# Editing a nanobody against YtxJ

The nanobody covers a strand, an adjoining methionine-bearing loop and nearby helices on its target, the bacillithiol system redox-active protein YtxJ from Cytophagales.

Target sequence: MNWNKLTDESQLAIIKEESAQQPVLIFKHSTTCSISAMAYSRLERNWNDAAGIKPYYLDLLQYRAISNKIAGEFGVEHESPQALLIHNGECVYDASHMAISFQALQQAV

Starting nanobody: QVQLQESGGGLVQAGGSLRLSCAASGNISSIYLMGWYRQAPGKERELVASIDNNGDTFYADSVKGRFTISRDNAKNTVYLQMNSLKPEDTAVYYCAAAGLTRRGRTRLSRTGSTYWGQGTQVTVSS

Structure prediction before any mutation:
Amino acid sequence: MNWNKLTDESQLAIIKEESAQQPVLIFKHSTTCSISAMAYSRLERNWNDAAGIKPYYLDLLQYRAISNKIAGEFGVEHESPQALLIHNGECVYDASHMAISFQALQQAV
Amino acid sequence: QVQLQESGGGLVQAGGSLRLSCAASGNISSIYLMGWYRQAPGKERELVASIDNNGDTFYADSVKGRFTISRDNAKNTVYLQMNSLKPEDTAVYYCAAAGLTRRGRTRLSRTGSTYWGQGTQVTVSS
């Protein structure tokens, strides 16, 4: 699994454009949180590139401003960890904590 | 609206075994993940094991090789077989499930919602 790093607010516009061609995952990760680490590990273990989902990774400890902008941009309240699936510029699925699952991402596509 | 009912907790000697059960009822067709978490006094709740609709399992490193999660689809029940128990396994064990629910009025917008049981005490004496 190859994460694209989300490190700049301007990438959100790029993500919205890309989401017209394929679903885009934004995964918000807190690197010091065990719940977040387990969610990250489960996504990597179960990930299948054939699902056609482009993954972006946001480090919540470094990029809080981007995290806040995501909540406003897509109308989904912030959680940590959190997964948002973007399609045609809109969030079509979100989940947090234990509810984050690759199987659920595939079902939401 | 998923209800989770746990059973099987109790007191056991170190090296012993317990089997926890969690029966799901309500909107069970929406469930895509079930699992067990635990919380010891003064510690954060941590994942123990999970199982998804494909039967794929995940375990915390601290329990690998000792604990086994399984599912009985006919009963909508998940089990946690806990073997070789240690005093460090002493905690309240919570069943958890994740289910898909609608986020808004469109059928395309969905949220993964988490449901919790009431918890069952497991105490492992030395």
């Amino acid at each position: 699994m190859n994460w694209n790093k989300l490190t700049d607010e301007s990438q959100l516009a790029i993500i919205k454009e890309e989401s017209a061609q394929q679903p885009v995952l934004i995964f918000k990760h807190s690197t010091t949180c065990s719940i977040s680490a387990m969610a990250y590990s489960r996504l990597e273990r179960n990930w299948n590139d054939a699902a056609g989902i482009k993954p972006y990774y946001l480090d919540l400890l470094q990029y809080r401003a981007i995290s806040n902008k995501i909540a406003g941009e897509f109308g989904v309240e912030h959680e940590s960890p959190q997964a948002l699936l973007i399609h045609n510029g809109e969030c079509v699925y979100d989940a947090s904590h234990m509810a984050i699952s690759f199987q659920a991402l595939q079902q939401a596509v | 609206q998923v209800q989770l009912q746990e059973s099987g907790g109790g007191l056991v000697q170190a090296g012993g075994s317990l089997r926890l059960s969690c029966a799901a009822s309500g909107n069970i067709s929406s469930i895509y993940l079930m699992g067990w978490y635990r919380q010891a006094p003064g510690k954060e709740r941590e994942l123990v094991a999970s199982i998804d609709n494909n039967g794929d399992t995940f375990y915390a490193d601290s329990v690998k090789g000792r604990f086994t999660i399984s599912r009985d689809n006919a009963k909508n029940t998940v089990y946690l077989q806990m073997n070789s128990l240690k005093p460090e396994d002493t905690a309240v064990y919570y069943c958890a499930a994740a289910g898909l629910t609608r986020r808004g009025r469109t059928r395309l917008s969905r949220t993964g919602s988490t449901y919790w049981g009431q918890g069952t005490q497991v105490t492992v004496s030395s």

All structures and binding outcomes here are computer predictions, not measurements. Residues are numbered sequentially along each chain, not by an antibody scheme. Every edit is made in the binder, and each mutant is compared with its parent, the best design so far.

## Mutant 1

Problem: True or false: changing leucine 33 to isoleucine and leucine 100 to isoleucine would favor binding.

Solution: False; predicted binding is about the same, and the parent stays. Residue 33 still rests against target Met98, while residue 100 keeps target Tyr93 and adds Ala104. Elsewhere, contacts gained and lost along the target's helices may offset each other.

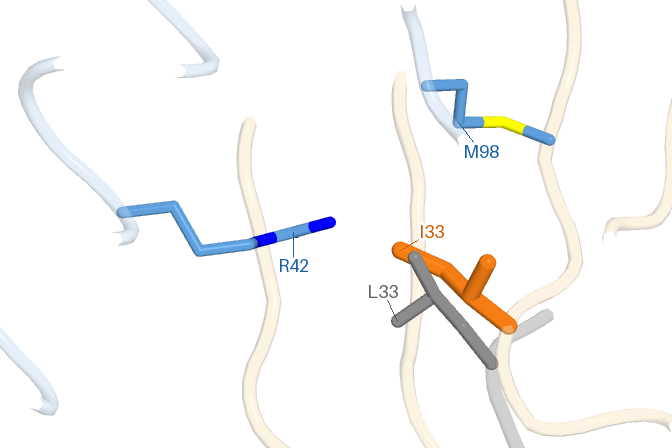
Leucine 33 to isoleucine beside target Arg42 and Met98, with the old side chain gray, the new one orange and target residues blue. Only one of the repeated predictions is pictured each time, with dashes for its possible hydrogen bonds; the text follows the consensus of the predictions, so the two can differ.

## Mutant 2

Problem: Should I expect arginine 103 to leucine and threonine 114 to tyrosine to boost binding?

Solution: No, expect a steep decline. In the parent, Arg103 forms a salt bridge with target Asp94 and a hydrogen bond to the target's Cys91 backbone, neither of which a leucine side chain can supply. Tyrosine may also crowd target Met98, where Thr114 sits. The mutant cannot be placed reliably, so both explanations are inferences.

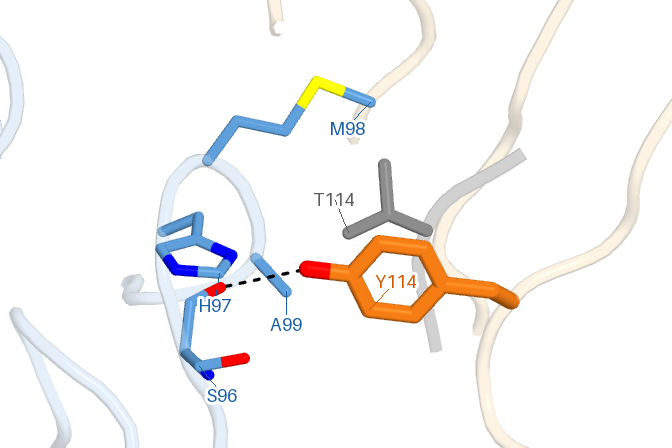
Threonine 114 to tyrosine, beside target Ser96, His97, Met98 and Ala99.

## Mutant 3

Problem: Would tyrosine 32 to proline, arginine 110 to lysine and glycine 112 to leucine be worth keeping?

Solution: No, predicted binding falls sharply. The parent's Tyr32, in CDR1, hydrogen-bonds to the target's Tyr93 and Ala99 backbone. Its Arg110 and Gly112, in CDR3, pair backbone to backbone with the target strand. Losing the ring or adding bulk at the glycine could upset these contacts, but no trustworthy complex emerges to show which.

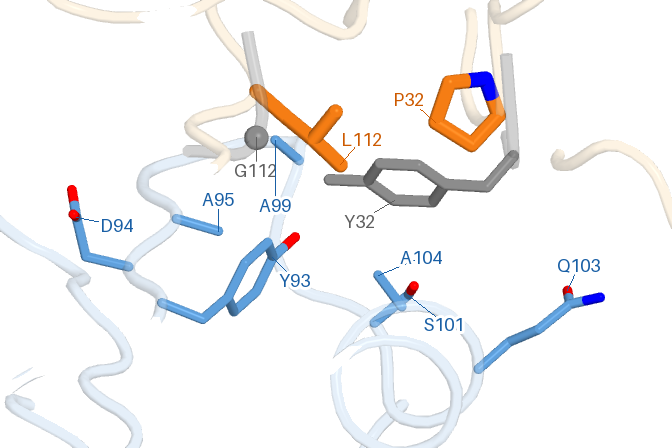
Glycine 112 to leucine and tyrosine 32 to proline, near target Tyr93, Asp94 and Ala99.

## Mutant 4

Problem: Is the mutant with tyrosine 32 to asparagine and leucine 108 to isoleucine worse at binding than the parent?

Solution: Yes, it is predicted to be far worse, and its placement is uncertain. Binder Leu108 only grazes target Val92, whereas Tyr32 lies against target Ala99, Ser101 and Ala104. The short asparagine is therefore the likelier cause.

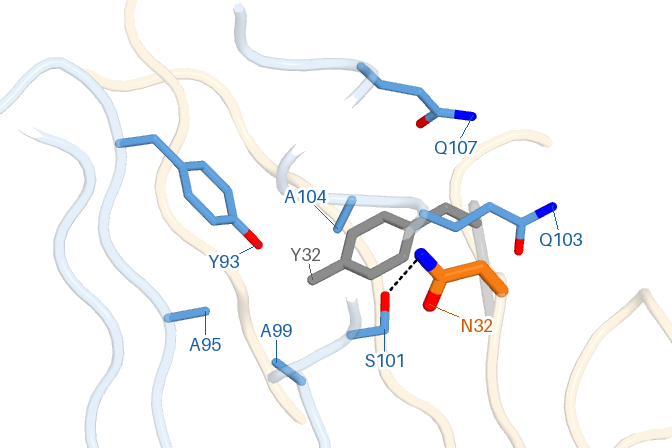
Tyrosine 32 to asparagine, near target Tyr93, Ala99, Ser101 and Ala104.

## Mutant 5

Problem: Is tyrosine 32 to methionine, with phenylalanine 58 to arginine, favorable or unfavorable for binding?

Solution: Strongly unfavorable in the prediction, with no dependable bound structure. Methionine lacks tyrosine's hydrogen-bonding hydroxyl. In CDR2, the parent's Phe58 leans on target Met38, Ser41, Arg42 and Arg45, so another arginine there may meet repulsion.

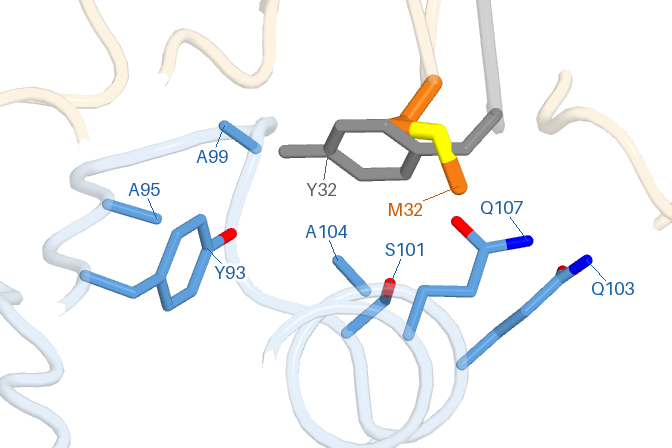
Tyrosine 32 to methionine, near target Tyr93, Ala99, Ser101 and Ala104.

## Mutant 6

Problem: How is binding affected by asparagine 53 to serine and serine 109 to asparagine?

Solution: Hardly at all, as modelled, so the parent stays. Binder Ser53 hydrogen-bonds to target Gln103, as the asparagine's backbone does in the parent. Residue 109 remains at the fringe of target Cys91 and Val92.

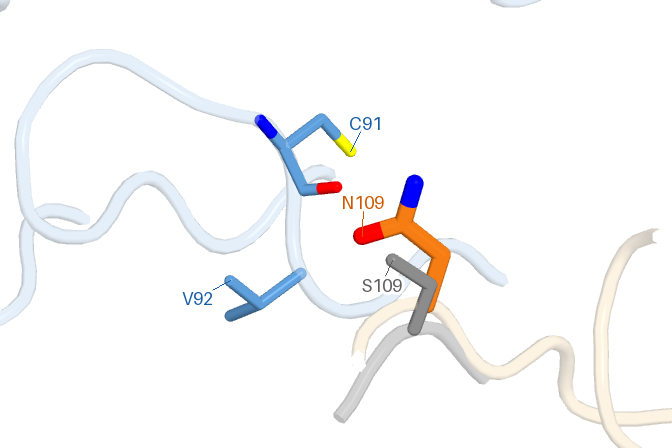
Serine 109 to asparagine, beside target Cys91 and Val92.

## Mutant 7

Problem: True or false: tyrosine 32 to histidine with phenylalanine 58 to tyrosine would favor binding.

Solution: False; the pair is predicted to disfavor it heavily. Both positions stay aromatic, yet the nanobody finds no convincing placement. Histidine may be too short to reproduce tyrosine's bonds to target Tyr93 and Ala99, though the new hydroxyl at binder position 58 could also contribute.

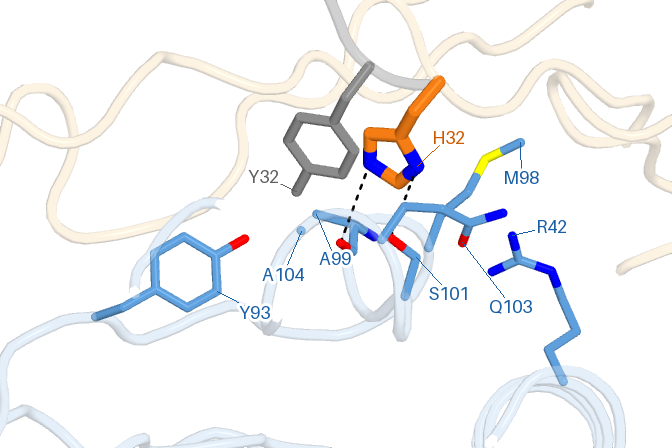
Tyrosine 32 to histidine, near target Tyr93, Met98, Ala99 and Ser101.

## Mutant 8

Problem: Should I expect arginine 103 to methionine and serine 109 to isoleucine to boost binding?

Solution: No, expect a decline. Binder Ile109 gains packing against target Val92 and Tyr93, but Met103 makes no lasting contact, giving up arginine's bonds to target Asp94 and Cys91. Binder Asn53 also loses its bond to target Gln103. The added nonpolar contact apparently cannot repay these losses.

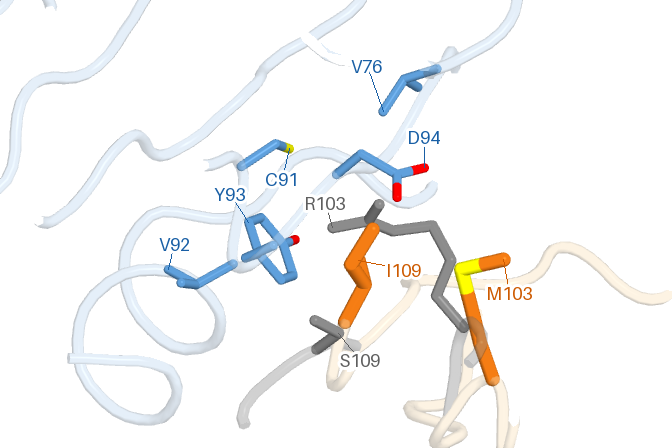
Serine 109 to isoleucine and arginine 103 to methionine, along target Cys91 through Asp94.

## Mutant 9

Problem: Would phenylalanine 58 to isoleucine, serine 109 to lysine and threonine 111 to arginine be worth keeping?

Solution: Yes, predicted binding improves, and this becomes the parent. Binder Lys109 forms a salt bridge with target Glu90, and Arg111 replaces threonine's hydrogen bond to target Asp94 with a salt bridge and packing. The smaller Ile58 still touches target Arg42 and Arg45. Matching the strand's negative charges plausibly drives the gain, although no edit is tested alone.

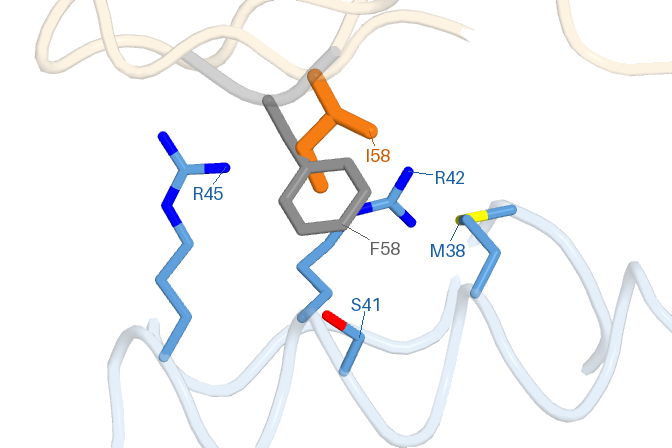
Phenylalanine 58 to isoleucine, beside target Met38, Ser41, Arg42 and Arg45.

## Mutant 10

Problem: Is the mutant with leucine 100 to serine and threonine 114 to isoleucine worse at binding than the parent?

Solution: No, it is predicted to be better, and both edits carry forward. Binder Ile114 spans target His97, Met98 and Ala99, where threonine meets only Met98. Ser100 gives up leucine's packing against target Tyr93 and Gln107, while binder Arg110 settles onto that tyrosine. Broader coverage of the target loop may outweigh the loss.

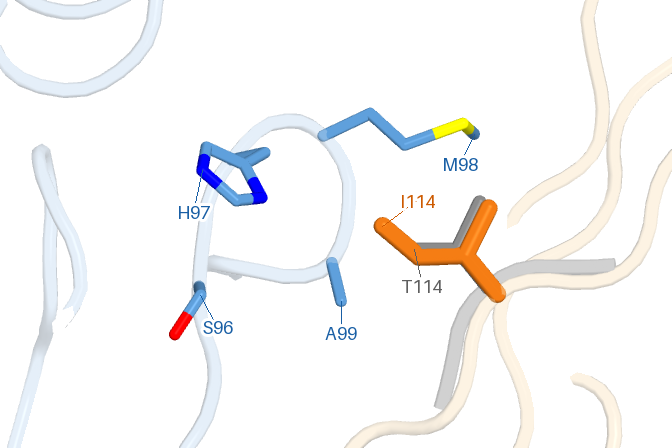
Threonine 114 to isoleucine, beside target Ser96, His97, Met98 and Ala99.

## Mutant 11

Problem: Are tyrosine 32 to leucine, alanine 98 to glycine and isoleucine 114 to leucine together favorable or unfavorable?

Solution: Very unfavorable for computed binding. Binder Leu32 loses the hydrogen bonds to target Tyr93 and Ala99 and lies against the target helix at Gln103, Ala104 and Gln107. Binder Gly98 and Leu114 both stop packing against target Ala99. All three edits thus withdraw from the same loop residue, which may explain the drop.

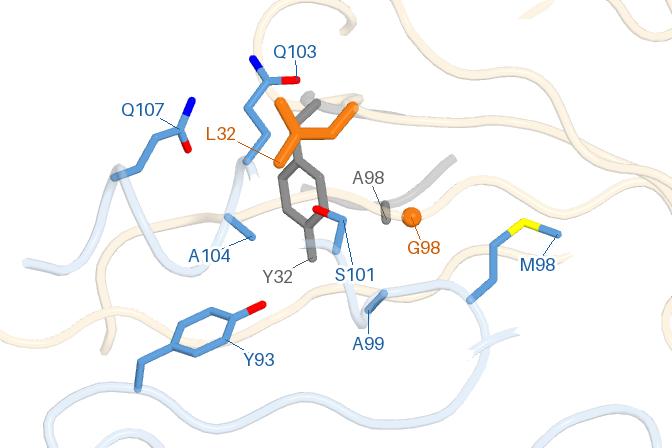
Tyrosine 32 to leucine and alanine 98 to glycine, near target Tyr93, Ala99 and Ala104.

## Mutant 12

Problem: How is binding affected by tyrosine 32 to phenylalanine and leucine 33 to lysine?

Solution: Very negatively, according to the prediction, which yields no reliable complex. Phenylalanine keeps the ring but lacks the hydroxyl. Lysine brings positive charge to where the parent's Leu33 touches target Met98 and Arg42. Either change could be responsible.

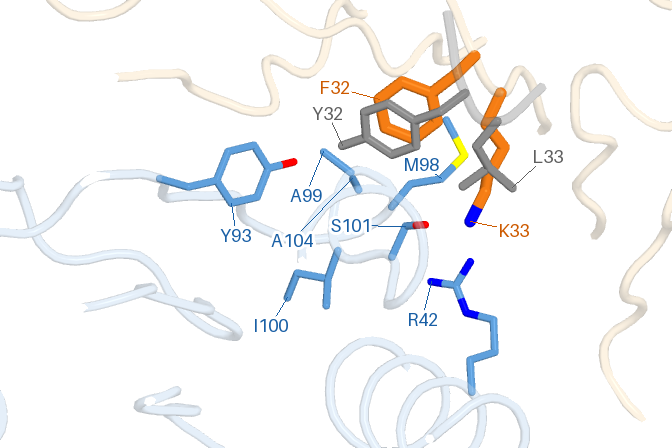
Tyrosine 32 to phenylalanine and leucine 33 to lysine, near target Arg42, Tyr93 and Met98.

## Mutant 13

Problem: True or false: serine 50 to lysine with arginine 111 to lysine would favor binding.

Solution: False; modelled binding is far poorer, and the bound arrangement is unresolved. Binder Ser50 sits just beside target Arg42, where lysine could be crowded and repelled. Binder Lys111 keeps its charge but may not match arginine's fit against target Asp94.

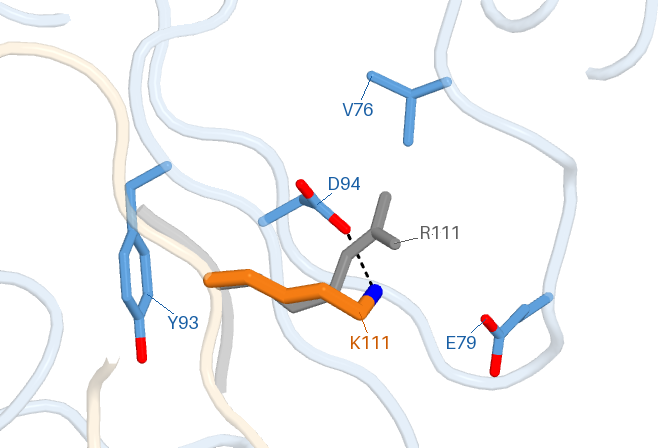
Arginine 111 to lysine, near target Val76, Glu79, Tyr93 and Asp94.

## Mutant 14

Problem: Should I expect leucine 33 to isoleucine and alanine 96 to valine to boost binding?

Solution: Yes, a boost is predicted, and this becomes the parent. Both positions still touch target Met98, perhaps more snugly. Residue 33 leaves target Arg42, which gains a salt bridge and a hydrogen bond with binder Asp56, while binder Ile58 picks up target Met38. Ile33 also appears in the neutral Mutant 1, so the gain may depend on Val96 or on the changed surroundings.

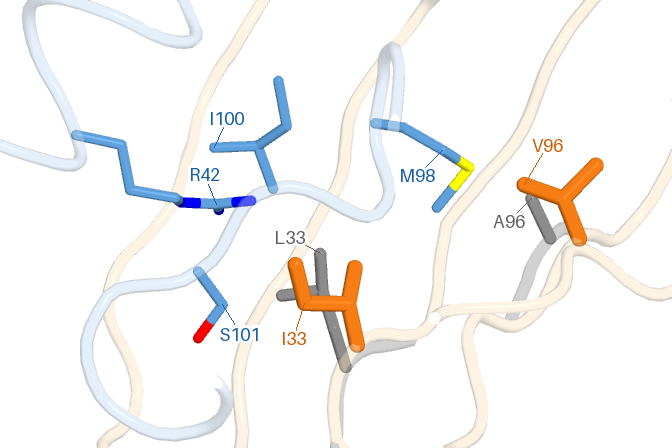
Leucine 33 to isoleucine and alanine 96 to valine, near target Arg42 and Met98.

## Mutant 15

Problem: Would serine 100 to isoleucine and arginine 110 to leucine be worth keeping?

Solution: Not especially; predicted binding barely changes, and the parent stays. Binder Leu110 preserves the backbone bonds to target Val92 and Asp94 and the packing against Tyr93, suggesting that charge is dispensable here. It also reaches target Ala108, and binder Ile100 meets target Ala104 and Gln107. The contacts do not explain why these additions bring no gain.

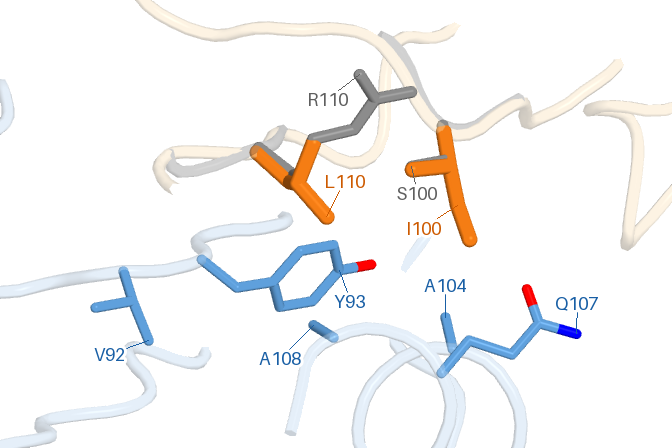
Arginine 110 to leucine and serine 100 to isoleucine, near target Tyr93, Ala104, Gln107 and Ala108.

## Mutant 16

Problem: Is the mutant with asparagine 54 to aspartate, alanine 98 to histidine and leucine 108 to proline worse at binding than the parent?

Solution: Yes, much worse in the prediction, with no credible placement. Histidine may not fit where binder Ala98 meets target Ala99. The parent's Asn54 and Leu108 only brush target Gln103 and Val92, respectively, though proline could distort CDR3.

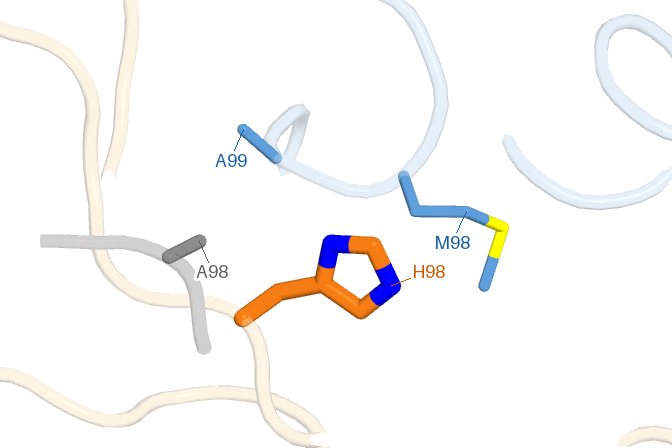
Alanine 98 to histidine, beside target Met98 and Ala99.

## What does this target want from a binder?

The best design is Mutant 14, predicted to bind far better than the start. It carries Ile33, Ile58, Val96, Ser100, Lys109, Arg111 and Ile114.

Final nanobody: QVQLQESGGGLVQAGGSLRLSCAASGNISSIYIMGWYRQAPGKERELVASIDNNGDTIYADSVKGRFTISRDNAKNTVYLQMNSLKPEDTAVYYCVAAGSTRRGRTRLKRRGSIYWGQGTQVTVSS

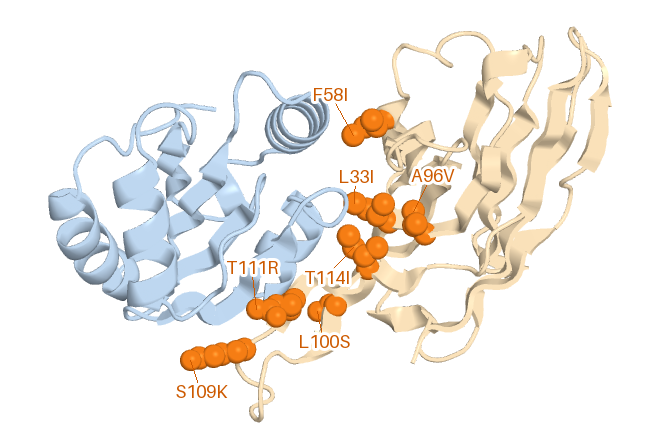
The final complex, with the target pale blue, the binder pale orange and side chains that differ from the start as orange spheres.

Along the target strand, the predictions favor backbone pairing through binder residues 110 and 112, supported by positive side chains: Lys109 for target Glu90, and Arg103 and Arg111 for target Asp94. Around target Met98 and Ala99, they favor close nonpolar packing from binder Ile33, Tyr37, Val96, Ile114 and a small Ala98. Target Arg42 and Arg45 are met by the binder's acidic Asp56, with Ser50 and Ile58 alongside.

The predictions also favor keeping binder Tyr32, which both packs and hydrogen-bonds. Every mutant replacing it fares far worse, though each carries other edits too. Binder positions 53, 100 and 110 appear more tolerant.

With the same caution about combined edits, the predictions argue against positive charge at binder positions 33, 50 and 58, bulky rings at 98 and 114, a large side chain at 112, and the loss of Arg103.